# Walking through a nanobody interface on a DUF3225 protein

The surface this nanobody covered, on a bacterial DUF3225 domain-containing protein, ran across several strands and onto a neighbouring helix and loop. It combined a stretch of hydrophobic side chains with a cluster of arginines.

Target sequence: MFWDSSHAVRFGAAENLYGSEEISAFRRARPGVNLARTINRLEIVTFGRDFGSVTLEFSRELAGRTIHGRQSQCWVRLNEGWRIVSAHVSLLP

Starting nanobody: QVQLQESGGGLVQAGGSLRLSCAASGNISNIIVMGWYRQAPGKEREFVAGINGKDLPYYADSVKGRFTISRDNAKNTVYLQMNSLKPEDTAVYYCAVVKLDDDDSDILYLYWGQGTQVTVSS

Computed backbone of the complex, before any changes:
Amino acid sequence: MFWDSSHAVRFGAAENLYGSEEISAFRRARPGVNLARTINRLEIVTFGRDFGSVTLEFSRELAGRTIHGRQSQCWVRLNEGWRIVSAHVSLLP
Amino acid sequence: QVQLQESGGGLVQAGGSLRLSCAASGNISNIIVMGWYRQAPGKEREFVAGINGKDLPYYADSVKGRFTISRDNAKNTVYLQMNSLKPEDTAVYYCAVVKLDDDDSDILYLYWGQGTQVTVSS
């Protein structure tokens, strides 16, 4: 669940989304698709009880081709619970 | 939500063995990694071992050859077999799960268990 703020950021492979309003609109417009992926490396870091970060390398098959990518995401714990404050997916050439 | 329950920790002599278990329940769809982290007092939580959705294991260098991760997909349970234990392996061991959002694979969720203490006496 993304932080309900104009300062939340989500970068996809093809889009830059600034703020919870843009993030929500993009998610509503996109058909639900869960693309299978293989995790090749994973880094999870926590500091105290209120911050978490996941960074990973993945691969997936698309049209007979192996696509390699990276994904990172940060959470903070707020009064209303854990919220995503930053998310990033990028593909390697 | 995913709930994680670890078990199998305890006190063991150096050179001994323990087997940790972690059962996942709740919304377990789209889990992409299950794994183990550990935290000794005064230190950061560190990676121990993980297993991806193709059942391919990977290990931190410090445990490679001594620890074996495996999973039982029917029970949604991951295991860590720890052999040749050393005092430096003493820590709280945490199960971790990473899953994709059900509708948006660009969004991750991270879940932790409560931890199980492993103490290796010299």

Residues are numbered sequentially along each chain, without an antibody numbering scheme. All structures and outcomes here were computed, and none was confirmed by experiment.

At the start, the binder's CDR3 set D101, D104 and D106 against the target's arginines, while its I107, L108 and L110 lay on largely hydrophobic surface. CDR1 and CDR2 met the target around I39. Each step applied one or two swaps to the incumbent, the best design up to that point. Swaps always refer to the binder.

## Step 1: N30Y

With N30Y applied, predicted binding was maintained, and the incumbent stayed. In CDR1, tyrosine still rested on the target's N34 but lost the asparagine's hydrogen bond to it. The binder's D101 gained a backbone hydrogen bond to the same residue, which may have compensated.

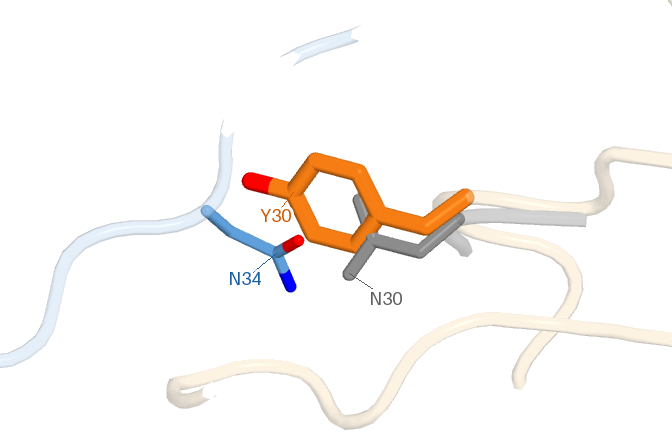
N30Y beside the target's N34, with the old side chain gray, the new one orange and target residues blue. These views use one predicted model apiece and draw its polar contacts as dashes; a bond that most other predictions lack is treated as absent in the text.

## Step 2: Y109F and L110M

Due to Y109F and L110M, the modelled interaction was undermined, and the pair was dropped. In CDR3, F109 settled on the target's W75, which tyrosine had only grazed. M110, however, only brushed the target's I44, V54 and W75, where leucine had packed. Flexible methionine may have filled that patch less well, though this step could not separate the swaps.

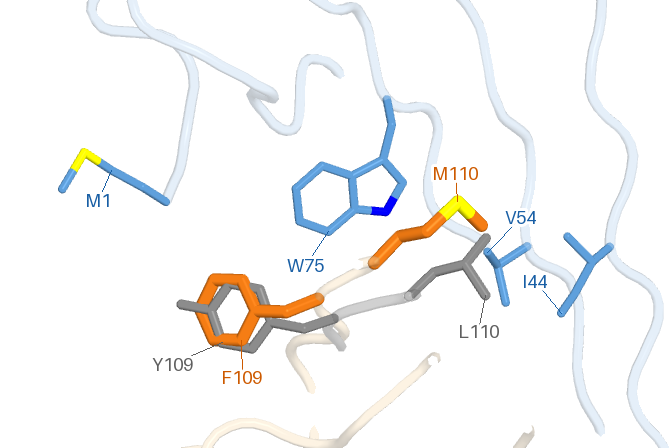
Y109F and L110M near the target's M1, I44, V54 and W75.

## Step 3: D106N and L110A

When D106N and L110A were introduced, the predicted verdict was severe impairment, with no reliable binding arrangement. D106 had formed salt bridges with the target's R10, R30 and R37. Asparagine removed that charge while alanine removed most of a hydrophobic anchor, and either loss could have been responsible. Neither swap was kept.

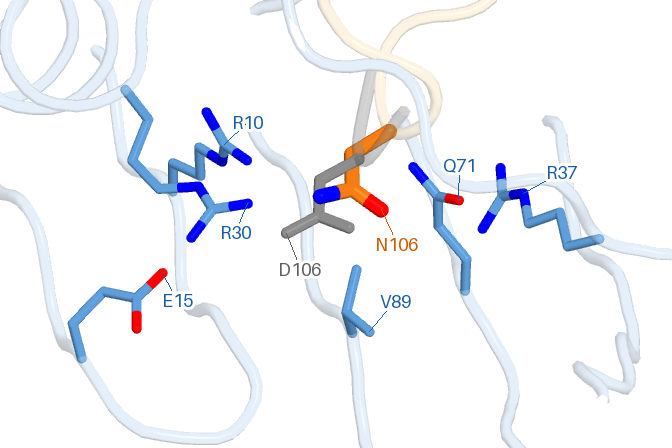
D106N among the target's R10, R30, R37 and Q71.

## Step 4: D101A and S105G

With D101A and S105G applied, predicted binding was reduced, so the incumbent stood. Alanine gave up the salt bridge to the target's R27. Glycine kept a backbone hydrogen bond to the target's R37 but lost serine's side-chain bond. The binder's D103 took over R27, evidently without making up the difference.

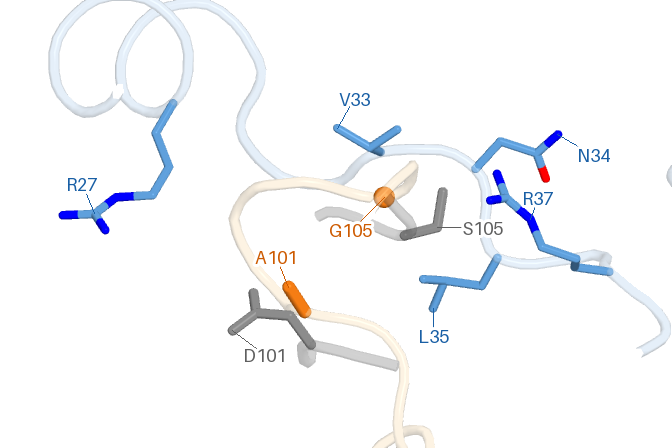
D101A and S105G near the target's R27, N34 and R37.

## Step 5: D106I

Due to D106I, the modelled interaction was badly undermined, and the swap was discarded. The model could no longer place the binder with confidence. Aspartate had sat near the like-charged E15 of the target, but its salt bridges apparently outweighed that repulsion. Isoleucine offered the surrounding arginines no countercharge.

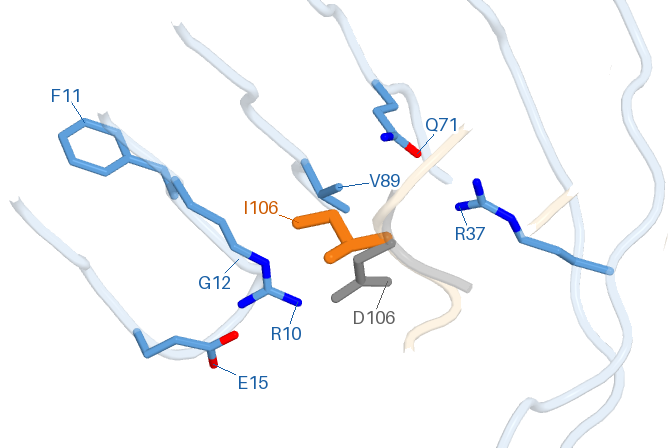
D106I among the target's R10, E15, R37 and V89.

## Step 6: V33Y

When V33Y was introduced, the predicted verdict was improvement, and this design became the incumbent. In CDR1, valine had touched the target's I39 and L42. Tyrosine lay against L42, and the binder's Y58 gained a hydrogen bond to the I39 backbone. The broad ring plausibly covered this hydrophobic surface more fully.

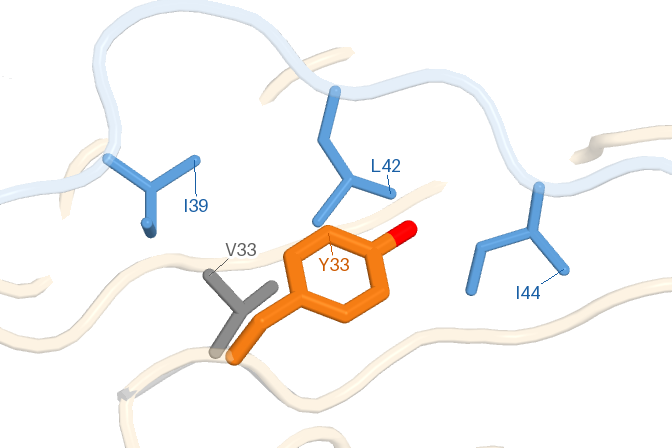
V33Y beside the target's I39, L42 and I44.

## Step 7: L110Q

With L110Q applied, predicted binding was sharply reduced, and leucine was retained. No dependable model of the complex emerged. Glutamine is close to leucine in size, but its amide needs hydrogen-bond partners, which the target's I44, V54 and W75 were poorly equipped to supply. Together with the methionine and alanine designs, this suggested that both shape and hydrophobicity mattered.

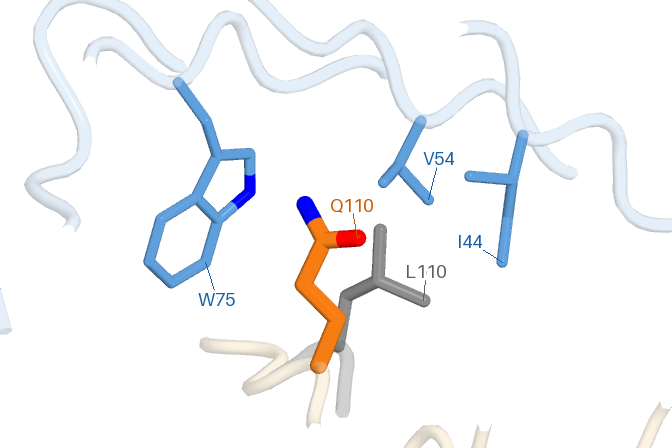
L110Q facing the target's I44, V54 and W75.

## Step 8: D101N

Due to D101N, the modelled interaction was weakened, and the incumbent stayed. The salt bridge to the target's R27 gave way to glancing contact with R27 and N34. Because asparagine nearly matches aspartate in shape, the missing charge was the likely cause, as it may have been with D101A.

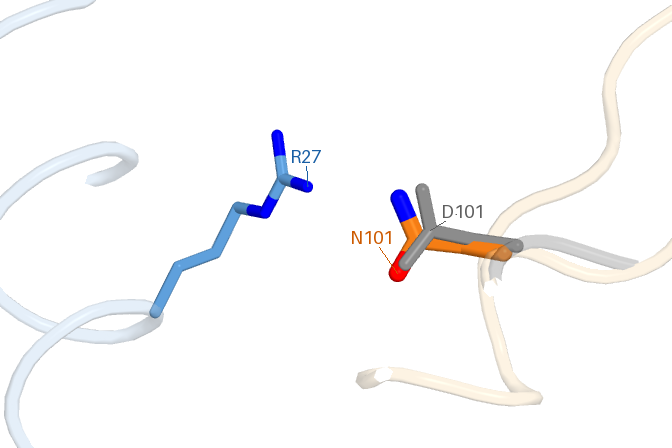
D101N beside the target's R27.

## Step 9: N52M and D101W

When N52M and D101W were introduced, the predicted verdict was major impairment, and both were dropped. In CDR2, methionine traded a hydrogen bond to the target's I39 backbone for packing on I39, R41 and L42. Tryptophan leaned on the target's R27 without a salt bridge, and the binder's D104 lost the target's R10. Added bulk seemed a poor substitute for polar pairing, though neither swap was isolated.

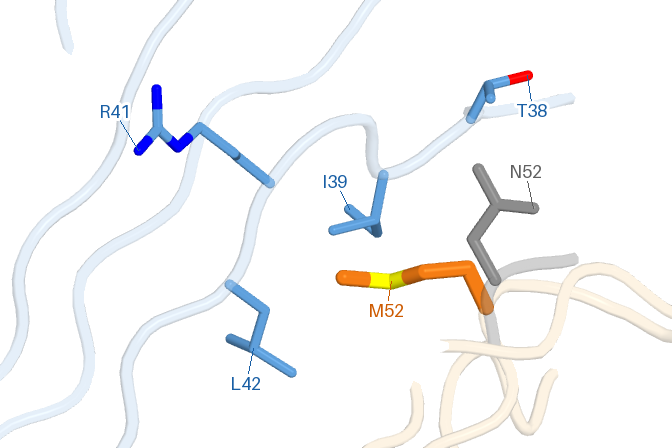
N52M near the target's T38, I39, R41 and L42.

## Step 10: Y33E and S105D

With Y33E and S105D applied, predicted binding fell steeply and no trustworthy complex formed, so the incumbent stood. Glutamate put a charge where the ring had met the target's L42. Aspartate replaced a serine bonded to the target's R37, inserting an acid between the binder's D104 and D106. Either change could have been disruptive.

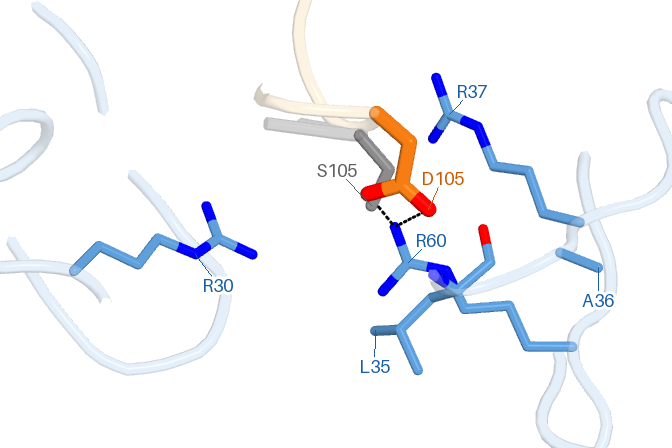
S105D near the target's R30, L35, R37 and R60.

## Step 11: S105G

Under S105G alone, the modelled interaction was essentially undisturbed, and the swap was not adopted. The backbone hydrogen bond to the target's R37 survived, so serine's hydroxyl appeared dispensable. This pointed to D101A as the likelier problem in step 4, although the incumbent had since changed.

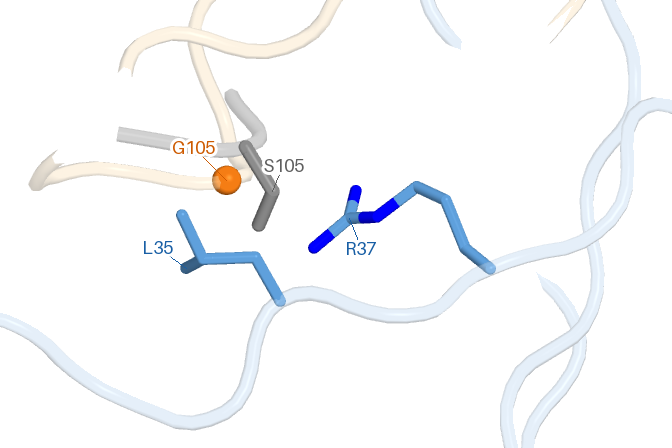
S105G beside the target's L35 and R37.

## Step 12: I107H

When I107H was introduced, the predicted verdict was impairment, and the incumbent stayed. Isoleucine had packed against the target's F2 and R10. Histidine kept F2, reached the target's I84 and hydrogen-bonded to its R27. However, the binder's D104 and D106 both lost the target's R30, suggesting that the polar ring unsettled its neighbours.

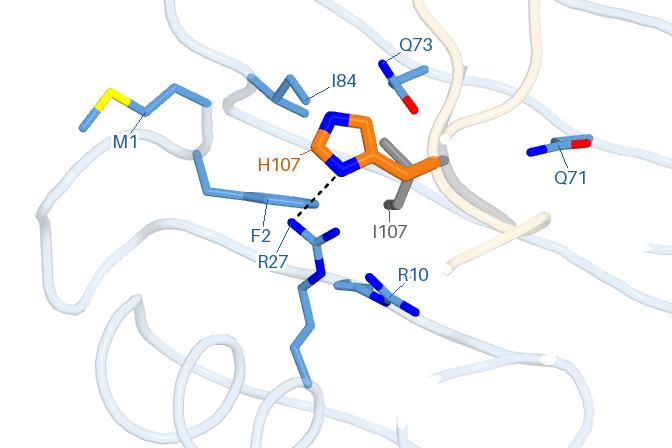
I107H among the target's F2, R10, R27 and I84.

## Step 13: S105T

With S105T applied, predicted binding was reduced, and serine was retained. Threonine kept the backbone bond to the target's R37 and touched its N34, but lost the side-chain hydrogen bond. Glycine had lost that bond harmlessly, so threonine's branching, which restricts a loop's shape, was the more plausible cause.

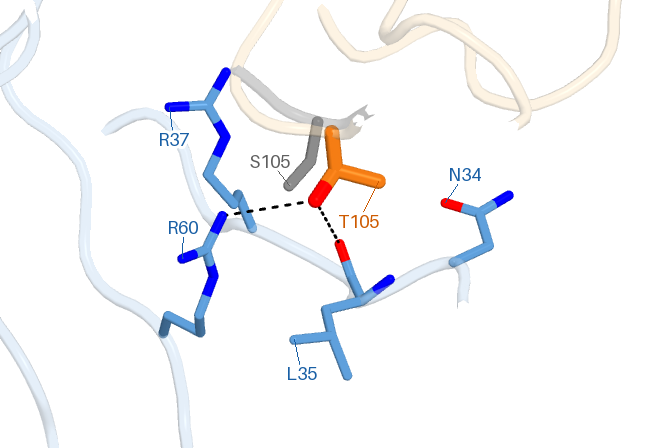
S105T near the target's N34, L35, R37 and R60.

## Step 14: I32V and D104E

After I32V and D104E, the modelled interaction was about as strong as before, and the incumbent stood. In CDR1, valine still covered the target's I39. Glutamate preserved the salt bridges to the target's R10, R27 and R30, whose long, flexible side chains probably accommodated the longer acid.

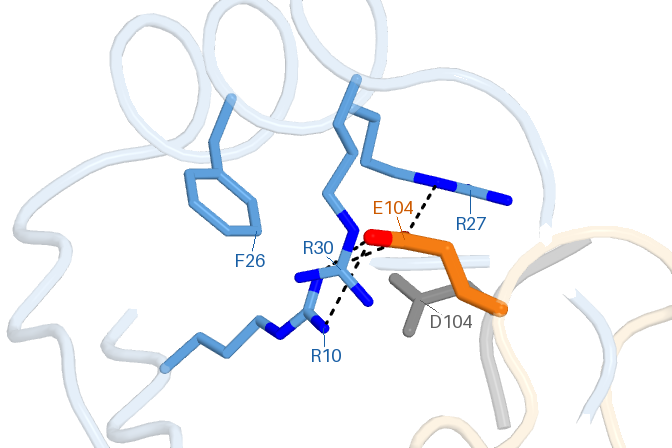
D104E among the target's R10, R27 and R30.

## Step 15: L100A and D104F

When L100A and D104F were introduced, the predicted verdict was severe impairment, and neither was kept. Alanine lost leucine's contact with the target's R37. Phenylalanine lay on the target's F26 and R30 in place of the salt bridges, and the binder's L108 slipped off the target's V54 and Q73. The lost charge was a plausible culprit, but L100A may have contributed.

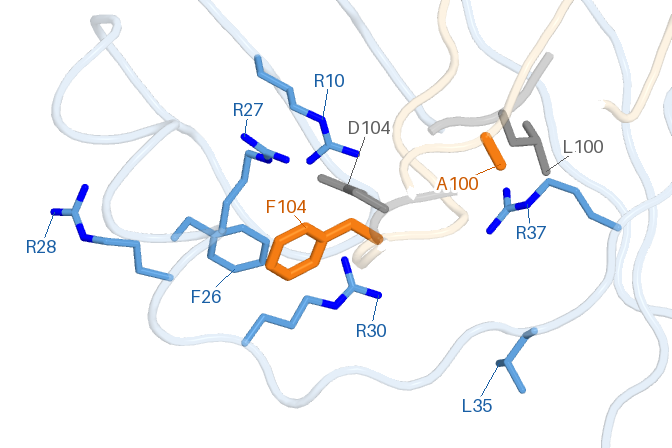
L100A and D104F near the target's R10, F26, R27, R30 and R37.

## Step 16: L100D and I107V

With L100D and I107V applied, predicted binding was enhanced, and this design became the incumbent. D100 formed a salt bridge with the target's R37, which leucine had merely leaned on. Valine kept the target's F2 but released R10. The binder's S105 gained hydrogen bonds to the target's R60, while its D106 gave up the target's R30 and R37. The new charge pairing was an attractive explanation, but neither swap was tested alone.

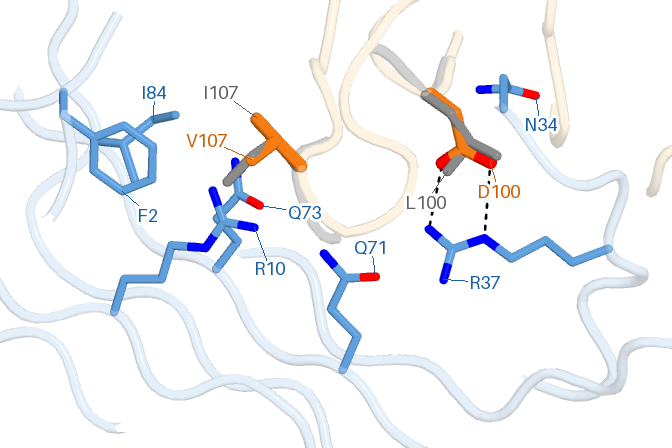
L100D and I107V near the target's F2, R10 and R37.

## Step 17: N52F and V107E

Due to N52F and V107E, the modelled interaction was heavily undermined, leaving no credible binding arrangement, and the incumbent stayed. Phenylalanine could not reproduce asparagine's hydrogen bond to the target's I39 backbone. Glutamate placed a charge where valine had met the target's F2. Either mismatch might have sufficed.

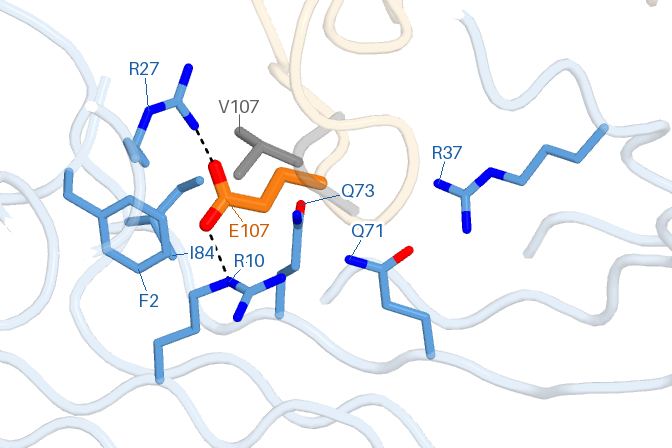
V107E among the target's F2, R10, R27 and I84.

## Step 18: Y58E

When Y58E was introduced, the predicted verdict was no real change, and the swap was not adopted. In this incumbent, the CDR2 tyrosine had no lasting contact with the target, and glutamate made none either. The hydrogen bond seen in step 6 therefore seemed inessential.

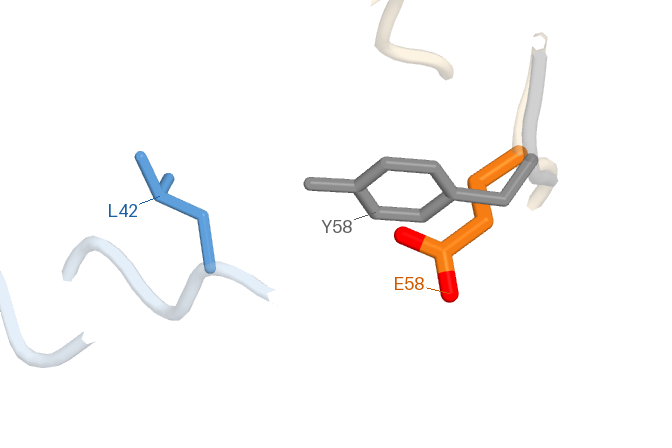
Y58E near the target's L42.

## Step 19: Y109F

With Y109F applied alone, predicted binding was maintained, and the incumbent stood. Phenylalanine packed on the target's W75, which tyrosine had skimmed, but the binder's L108 and L110 lost that residue, perhaps an even trade. This made L110M the likelier liability in step 2.

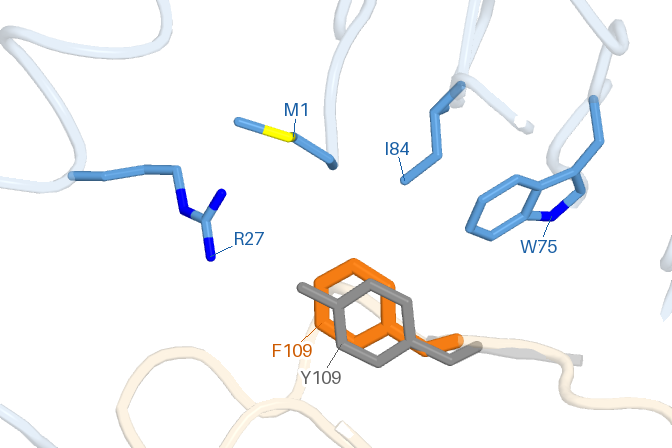
Y109F near the target's M1, R27, W75 and I84.

## The final design

The best design overall came from step 16 and carried V33Y, L100D and I107V. Its interface was modelled with confidence, and its predicted binding was far better than that of the starting nanobody.

Final nanobody: QVQLQESGGGLVQAGGSLRLSCAASGNISNIIYMGWYRQAPGKEREFVAGINGKDLPYYADSVKGRFTISRDNAKNTVYLQMNSLKPEDTAVYYCAVVKDDDDDSDVLYLYWGQGTQVTVSS

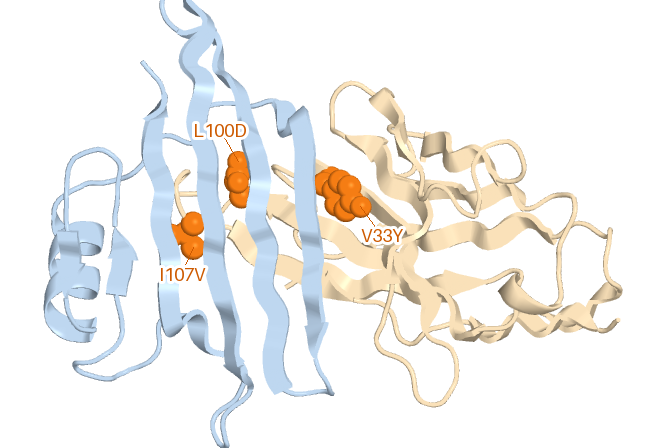
The final complex, with the target pale blue, the binder pale orange and the side chains that differ from the start as orange spheres.

## What this target wants from a binder

The predictions favored acids facing the target's arginines. In the final model, the binder's D100 paired with R37, D101 with R27, D104 with R10 and R27, and D106 with R60. Glutamate was tolerated at binder position 104, but every design that removed the charge at 101, 104 or 106 fared worse.

They also favored well-fitted hydrophobic side chains: tyrosine at binder position 33 on the target's L42 and I44, valine or isoleucine at 107 on F2, and leucine at 110 on I44, V54 and W75. The binder's L108 packed alongside but was never varied. Serine or glycine suited 105, and asparagine at 52 supplied a bond to the target's backbone, although it was only replaced in paired swaps. Binder positions 30, 32, 58 and 109 tolerated the swaps tried.

The predictions argued against polar residues at 107 or 110 and branching at 105. Designs with acids at 33, 105 or 107 also fared badly, always with a second swap present, so negative charge appeared useful only where it could meet an arginine without disturbing the loop or its hydrophobic contacts.